The target is the GST C-terminal domain of the disulfide-bond oxidoreductase YghU from Escherichia coli.

Target sequence: KRTETMNWLFWLQGAAPFLGGGFGHFYHYAPVKIEYAINRFTMEAKRLLDVLDKQLAQHKFVAGDEYTIADMAIWPWFGNVVLGGVYDAAEFLDAGSYKHVQRWAKEVGERPAVKRGRIVNRTNGPL

Starting minibinder sequence: SNVDRRIVNVDEFSDRELLEDTIHIVGQSLINPGALPPGIPVRFELRHRDRVVVIDVTPSGEITVSVRPR

All structures and effects on binding described here are computed predictions, not measurements.

## Design 1: Glu20Trp

Does the Glu20Trp variant lose affinity for the target?

Prediction: Yes, affinity is lost. In the binder's first helix, Glu20 hydrogen-bonds to target Tyr67, forms a salt bridge with Arg111 and packs against Tyr67, Met72, Ala113 and Val114. With tryptophan, the binder cannot be placed reliably. A bulky, neutral ring probably cannot replace the carboxylate's polar interactions. The starting design remains the incumbent, the best so far.

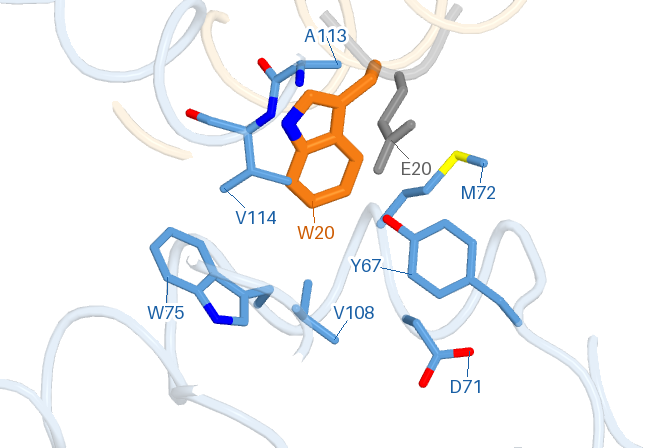
Glu20Trp, with the old side chain in gray, the new one in orange and target residues, including Tyr67, Met72 and Ala113, in blue. Throughout, dashed lines are the polar contacts of just the one model drawn; the description keeps to bonds found in a majority of the models.

## Design 2: Leu36His

Is Leu36His an upgrade?

Prediction: No, more of a sidegrade. Leu36, in a binder loop, only grazes target Asn121, whereas histidine hydrogen-bonds to it. The new bond may do little more than replace bonds to water. The incumbent stays.

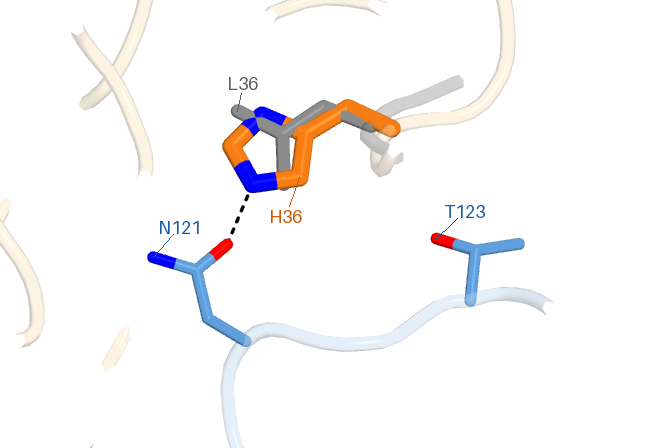
Leu36His beside target Asn121 and Thr123.

## Design 3: Gly27Tyr

Is binding to the target worse or better with Gly27Tyr?

Prediction: Worse. Gly27, in the binder's first helix, lightly brushes target Pro76, and the tyrosine variant has no dependable binding arrangement. The helix may lie too close to the target here to admit a large ring, so glycine stays.

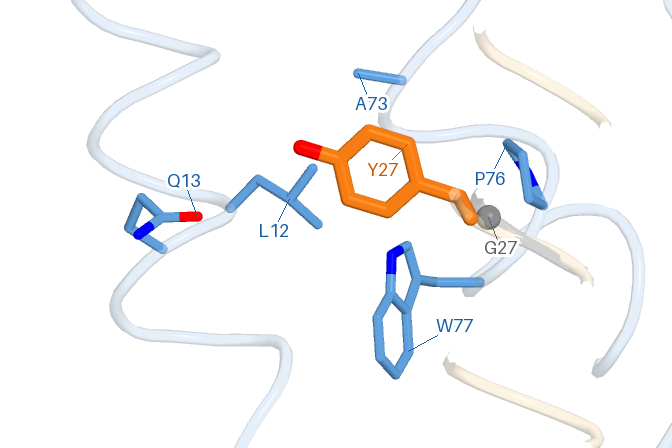
Gly27Tyr near target Ala73, Pro76 and Trp77.

## Design 4: Arg6Asn

Does the Arg6Asn variant lose affinity for the target?

Prediction: Yes, it loses affinity. Arg6, on the binder's first strand, makes only glancing contact with target Val120, Asn121 and Asn124, yet asparagine leaves the binder's placement uncertain. Such faint contacts do not explain the loss. The change is dropped.

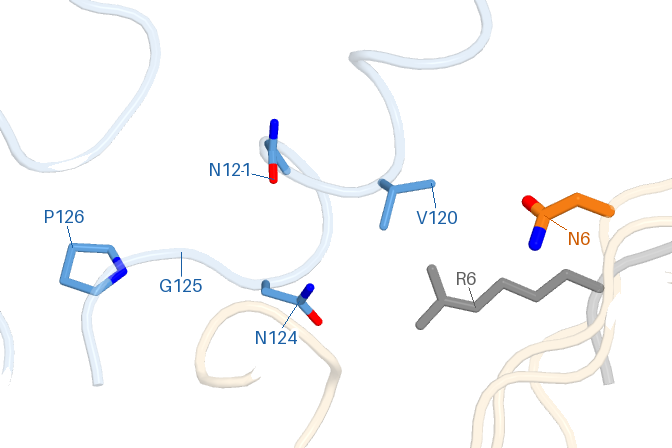
Arg6Asn near target Val120, Asn121 and Asn124.

## Design 5: Arg6Thr

Is Arg6Thr an upgrade?

Prediction: No, a downgrade. Threonine generally suits strands, but putting it in place of the arginine that skims target Val120 again yields no trustworthy complex. Both replacements are short and neutral, which suggests that arginine's reach or charge matters. The incumbent keeps Arg6.

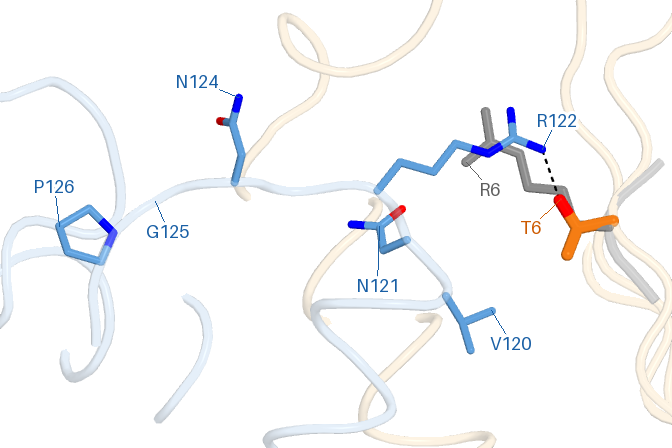
Arg6Thr near target Val120, Asn121 and Arg122.

## Design 6: Ile31Val

Is binding to the target worse or better with Ile31Val?

Prediction: Better. At the end of the binder's first helix, Ile31 rests against target Pro76, Trp77, Val86 and Tyr87, and its backbone hydrogen-bonds to Tyr87. Valine keeps all of this except the Val86 contact, while binder Arg6 gains packing against target Val120. A smaller side chain may sit more comfortably beside these rings. This design becomes the incumbent.

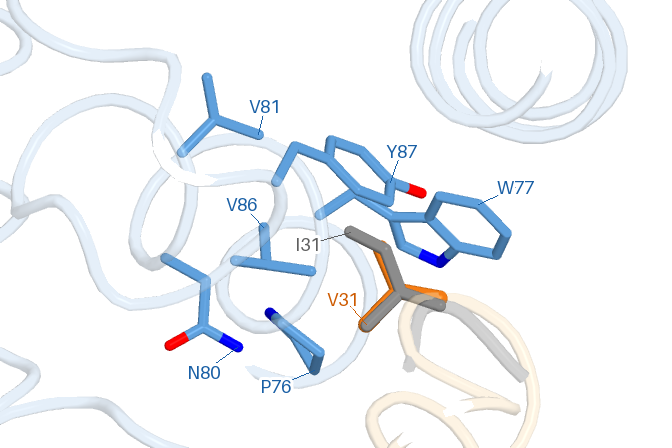
Ile31Val among target Pro76, Trp77, Val86 and Tyr87.

## Design 7: Ala35Ser

Does the Ala35Ser variant lose affinity for the target?

Prediction: No, affinity is preserved. The binder's loop residue Ala35 scarcely reaches target Asn121, Arg122 and Thr123. Serine hydrogen-bonds to the side chain and backbone of Asn121, and its own backbone pairs with that of Thr123. Losses elsewhere, including the bond from binder Gly34 to target Tyr29, may offset these gains. The change is not kept.

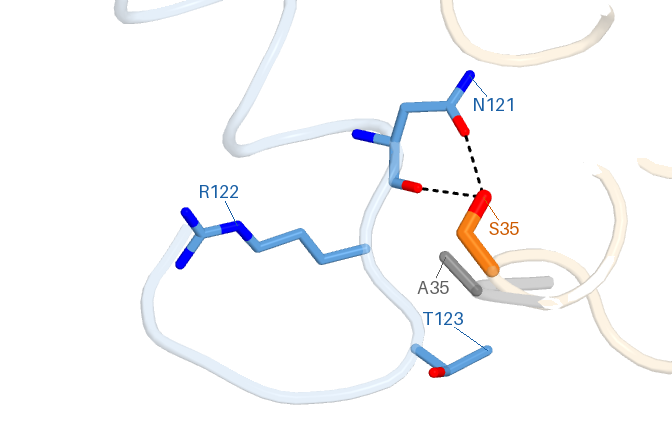
Ala35Ser beside target Asn121, Arg122 and Thr123.

## Design 8: Val31Ala

Is Val31Ala an upgrade?

Prediction: Yes, an upgrade. Alanine gives up valine's packing against target Pro76 and Tyr87 but retains the Trp77 contact and the backbone hydrogen bond to Tyr87. Binder Arg6 also gains a bond to the backbone of target Arg122. The trend from isoleucine through valine to alanine suggests that seating the backbone matters more here than burying a large side chain. Ala31 is carried forward.

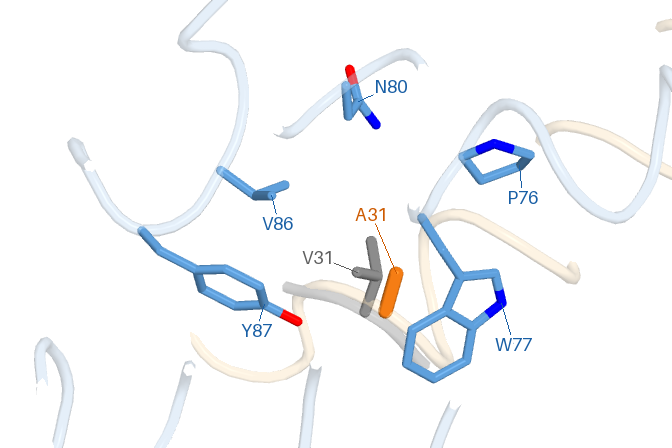
Val31Ala near target Pro76, Trp77 and Tyr87.

## Design 9: Gly61Val

Is binding to the target worse or better with Gly61Val?

Prediction: Neither; about unchanged. Position 61, on the binder's fourth strand, has no lasting target contact with either residue. Contacts shift elsewhere, including a new salt bridge from binder Asp4 to target Arg122, without a net benefit. The incumbent stands.

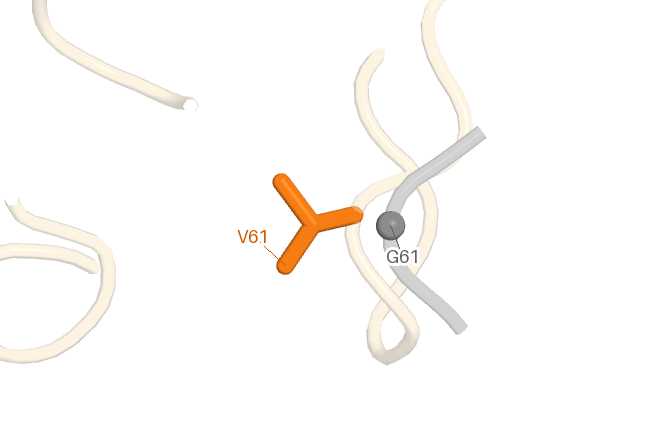
Gly61Val, with no target residue close enough to show.

## Design 10: His24Ile

Does the His24Ile variant lose affinity for the target?

Prediction: No, it gains affinity. In the incumbent's first helix, His24 lies against target Trp75, Pro76, Val114, Gly117 and Arg118. Isoleucine trades Arg118 for Met72 and keeps the rest. This largely nonpolar patch probably suits a hydrocarbon side chain better than a polar imidazole, even though binder Ile25 loses its backbone bond to target Asn121. Ile24 joins the incumbent.

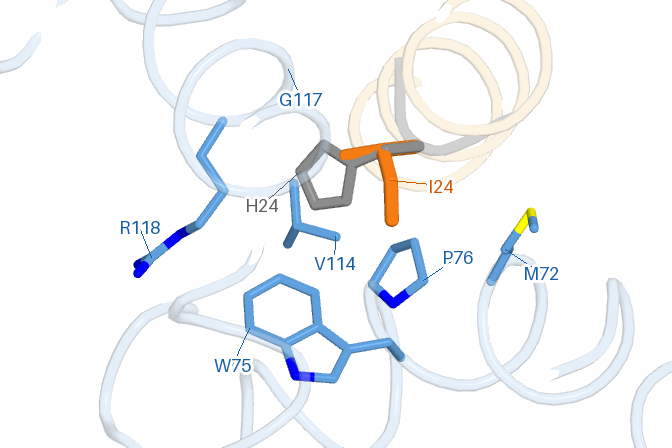
His24Ile among target Met72, Trp75, Pro76 and Val114.

## Design 11: Gln28Ser

Is Gln28Ser an upgrade?

Prediction: No, more of a sidegrade. From the binder's first helix, Gln28 touches target Pro76, Arg118 and Asn121 and hydrogen-bonds to Asn80. Serine keeps only the Asn121 contact. Either glutamine contributes little, or new bonds elsewhere, such as binder Asn9 to target Arg116, compensate. Gln28 stays.

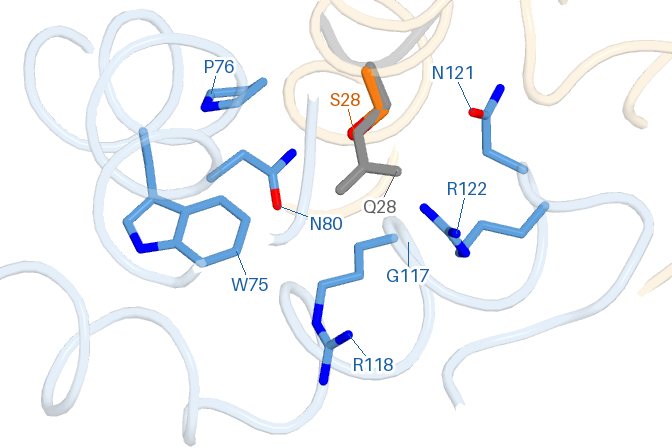
Gln28Ser near target Pro76, Asn80, Arg118 and Asn121.

## Design 12: Pro41Gly

Is binding to the target worse or better with Pro41Gly?

Prediction: Neither; much the same. At this binder loop position, neither rigid proline nor flexible glycine holds a contact with the target. Elsewhere some contacts form and others lapse, apparently in balance. The change is set aside.

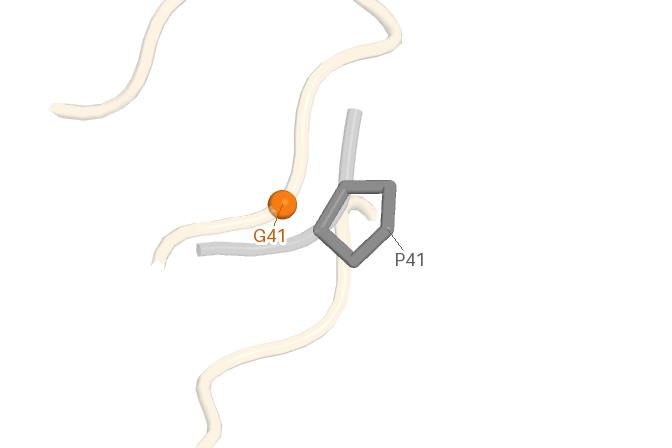
Pro41Gly, with no target residue near enough to draw.

## Design 13: Val26Ile

Does the Val26Ile variant lose affinity for the target?

Prediction: No, it gains a little. Position 26 is in the binder's first helix, but neither side chain steadily touches the target, so direct contacts do not explain the gain. Binder Arg16 acquires a bond to the backbone of target Tyr67, though that also appears in designs 11 and 12 without benefit. The extra methyl group might help the binder's own packing. Ile26 is carried forward.

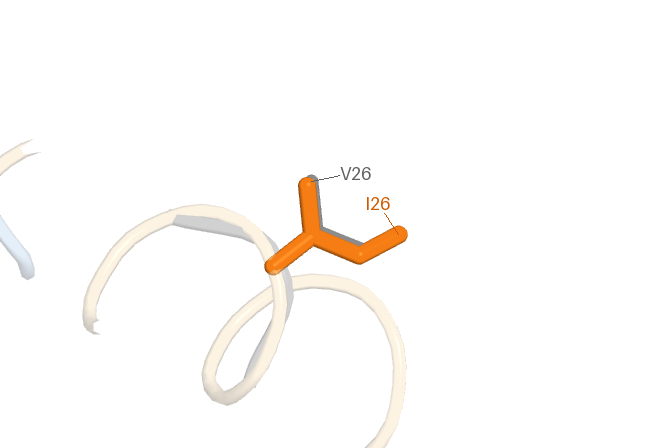
Val26Ile, with no target residue within drawing range.

## Design 14: Asp21Leu and Asn32Asp

Is Asp21Leu together with Asn32Asp an upgrade?

Prediction: Yes, a large upgrade. In the binder's first helix, Asp21 leans on target Arg116 and hydrogen-bonds to the backbone of Gly117. Leucine loses that bond and packs against both Ala113 and Arg116. In the following binder loop, Asp32 keeps asparagine's hydrogen bond to target Tyr29 and its contact with Val86. Meanwhile, binder Gln28 switches its hydrogen bonding from target Asn80 to Asn121 and the Gly117 backbone.

Leucine may better match the target's alanine and the hydrocarbon stem of its arginine, and a charged aspartate may accept the tyrosine's hydrogen bond more strongly. Neither change is tested alone, so the credit belongs to the pair. Both enter the incumbent.

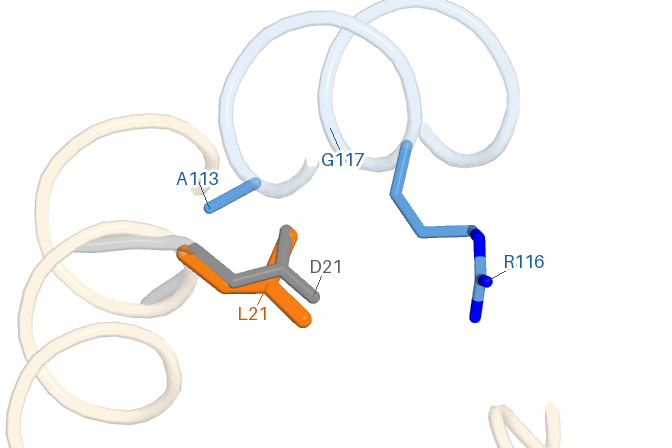
Asp21Leu beside target Ala113, Arg116 and Gly117.

## Design 15: Leu21Val

Is binding to the target worse or better with Leu21Val?

Prediction: Neither; essentially unchanged. Like leucine, valine at this helix position nestles against target Ala113 and Arg116, so the patch seems to accept either aliphatic side chain. Binder Gln28 returns to bonding with target Asn80, suggesting that its earlier switch is not essential to the gain in design 14. The incumbent keeps Leu21.

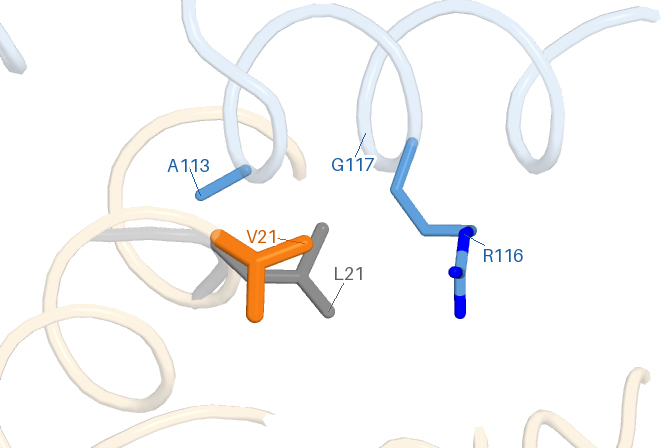
Leu21Val beside target Ala113, Arg116 and Gly117.

## What the predictions favor

The best design overall is design 14, which is predicted to bind far better than the start. It carries Asp21Leu, His24Ile, Val26Ile, Ile31Ala and Asn32Asp.

Final sequence: SNVDRRIVNVDEFSDRELLELTIIIIGQSLADPGALPPGIPVRFELRHRDRVVVIDVTPSGEITVSVRPR

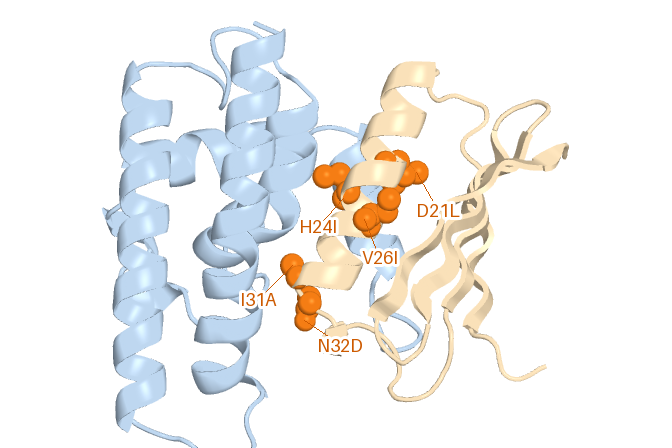
The final complex, with the target in pale blue, the binder in pale orange and side chains that differ from the start as orange spheres.

The modelled interface rests mainly on the binder's first helix and the loop after it, with support from the first strand. The predictions favor glutamate at binder position 20, facing target Tyr67 and Arg111, and nonpolar isoleucine at 24, against target Met72, Pro76 and Val114. Binder Ile23 and Leu30 extend this nonpolar face, although neither is varied. Near target Pro76 and Trp77, small residues are preferred: glycine at binder position 27 and alanine at 31.

Leucine or valine at binder position 21 is favored in combination with aspartate at 32, which bonds to target Tyr29. Arginine is preferred at binder position 6, and isoleucine at 26 helps slightly.

Extra hydrogen bonds from binder positions 35 and 36 bring no predicted gain, nor do the changes away from the interface at 41 and 61. The predictions argue against large aromatic rings at 20 or 27 and against short, neutral replacements for Arg6.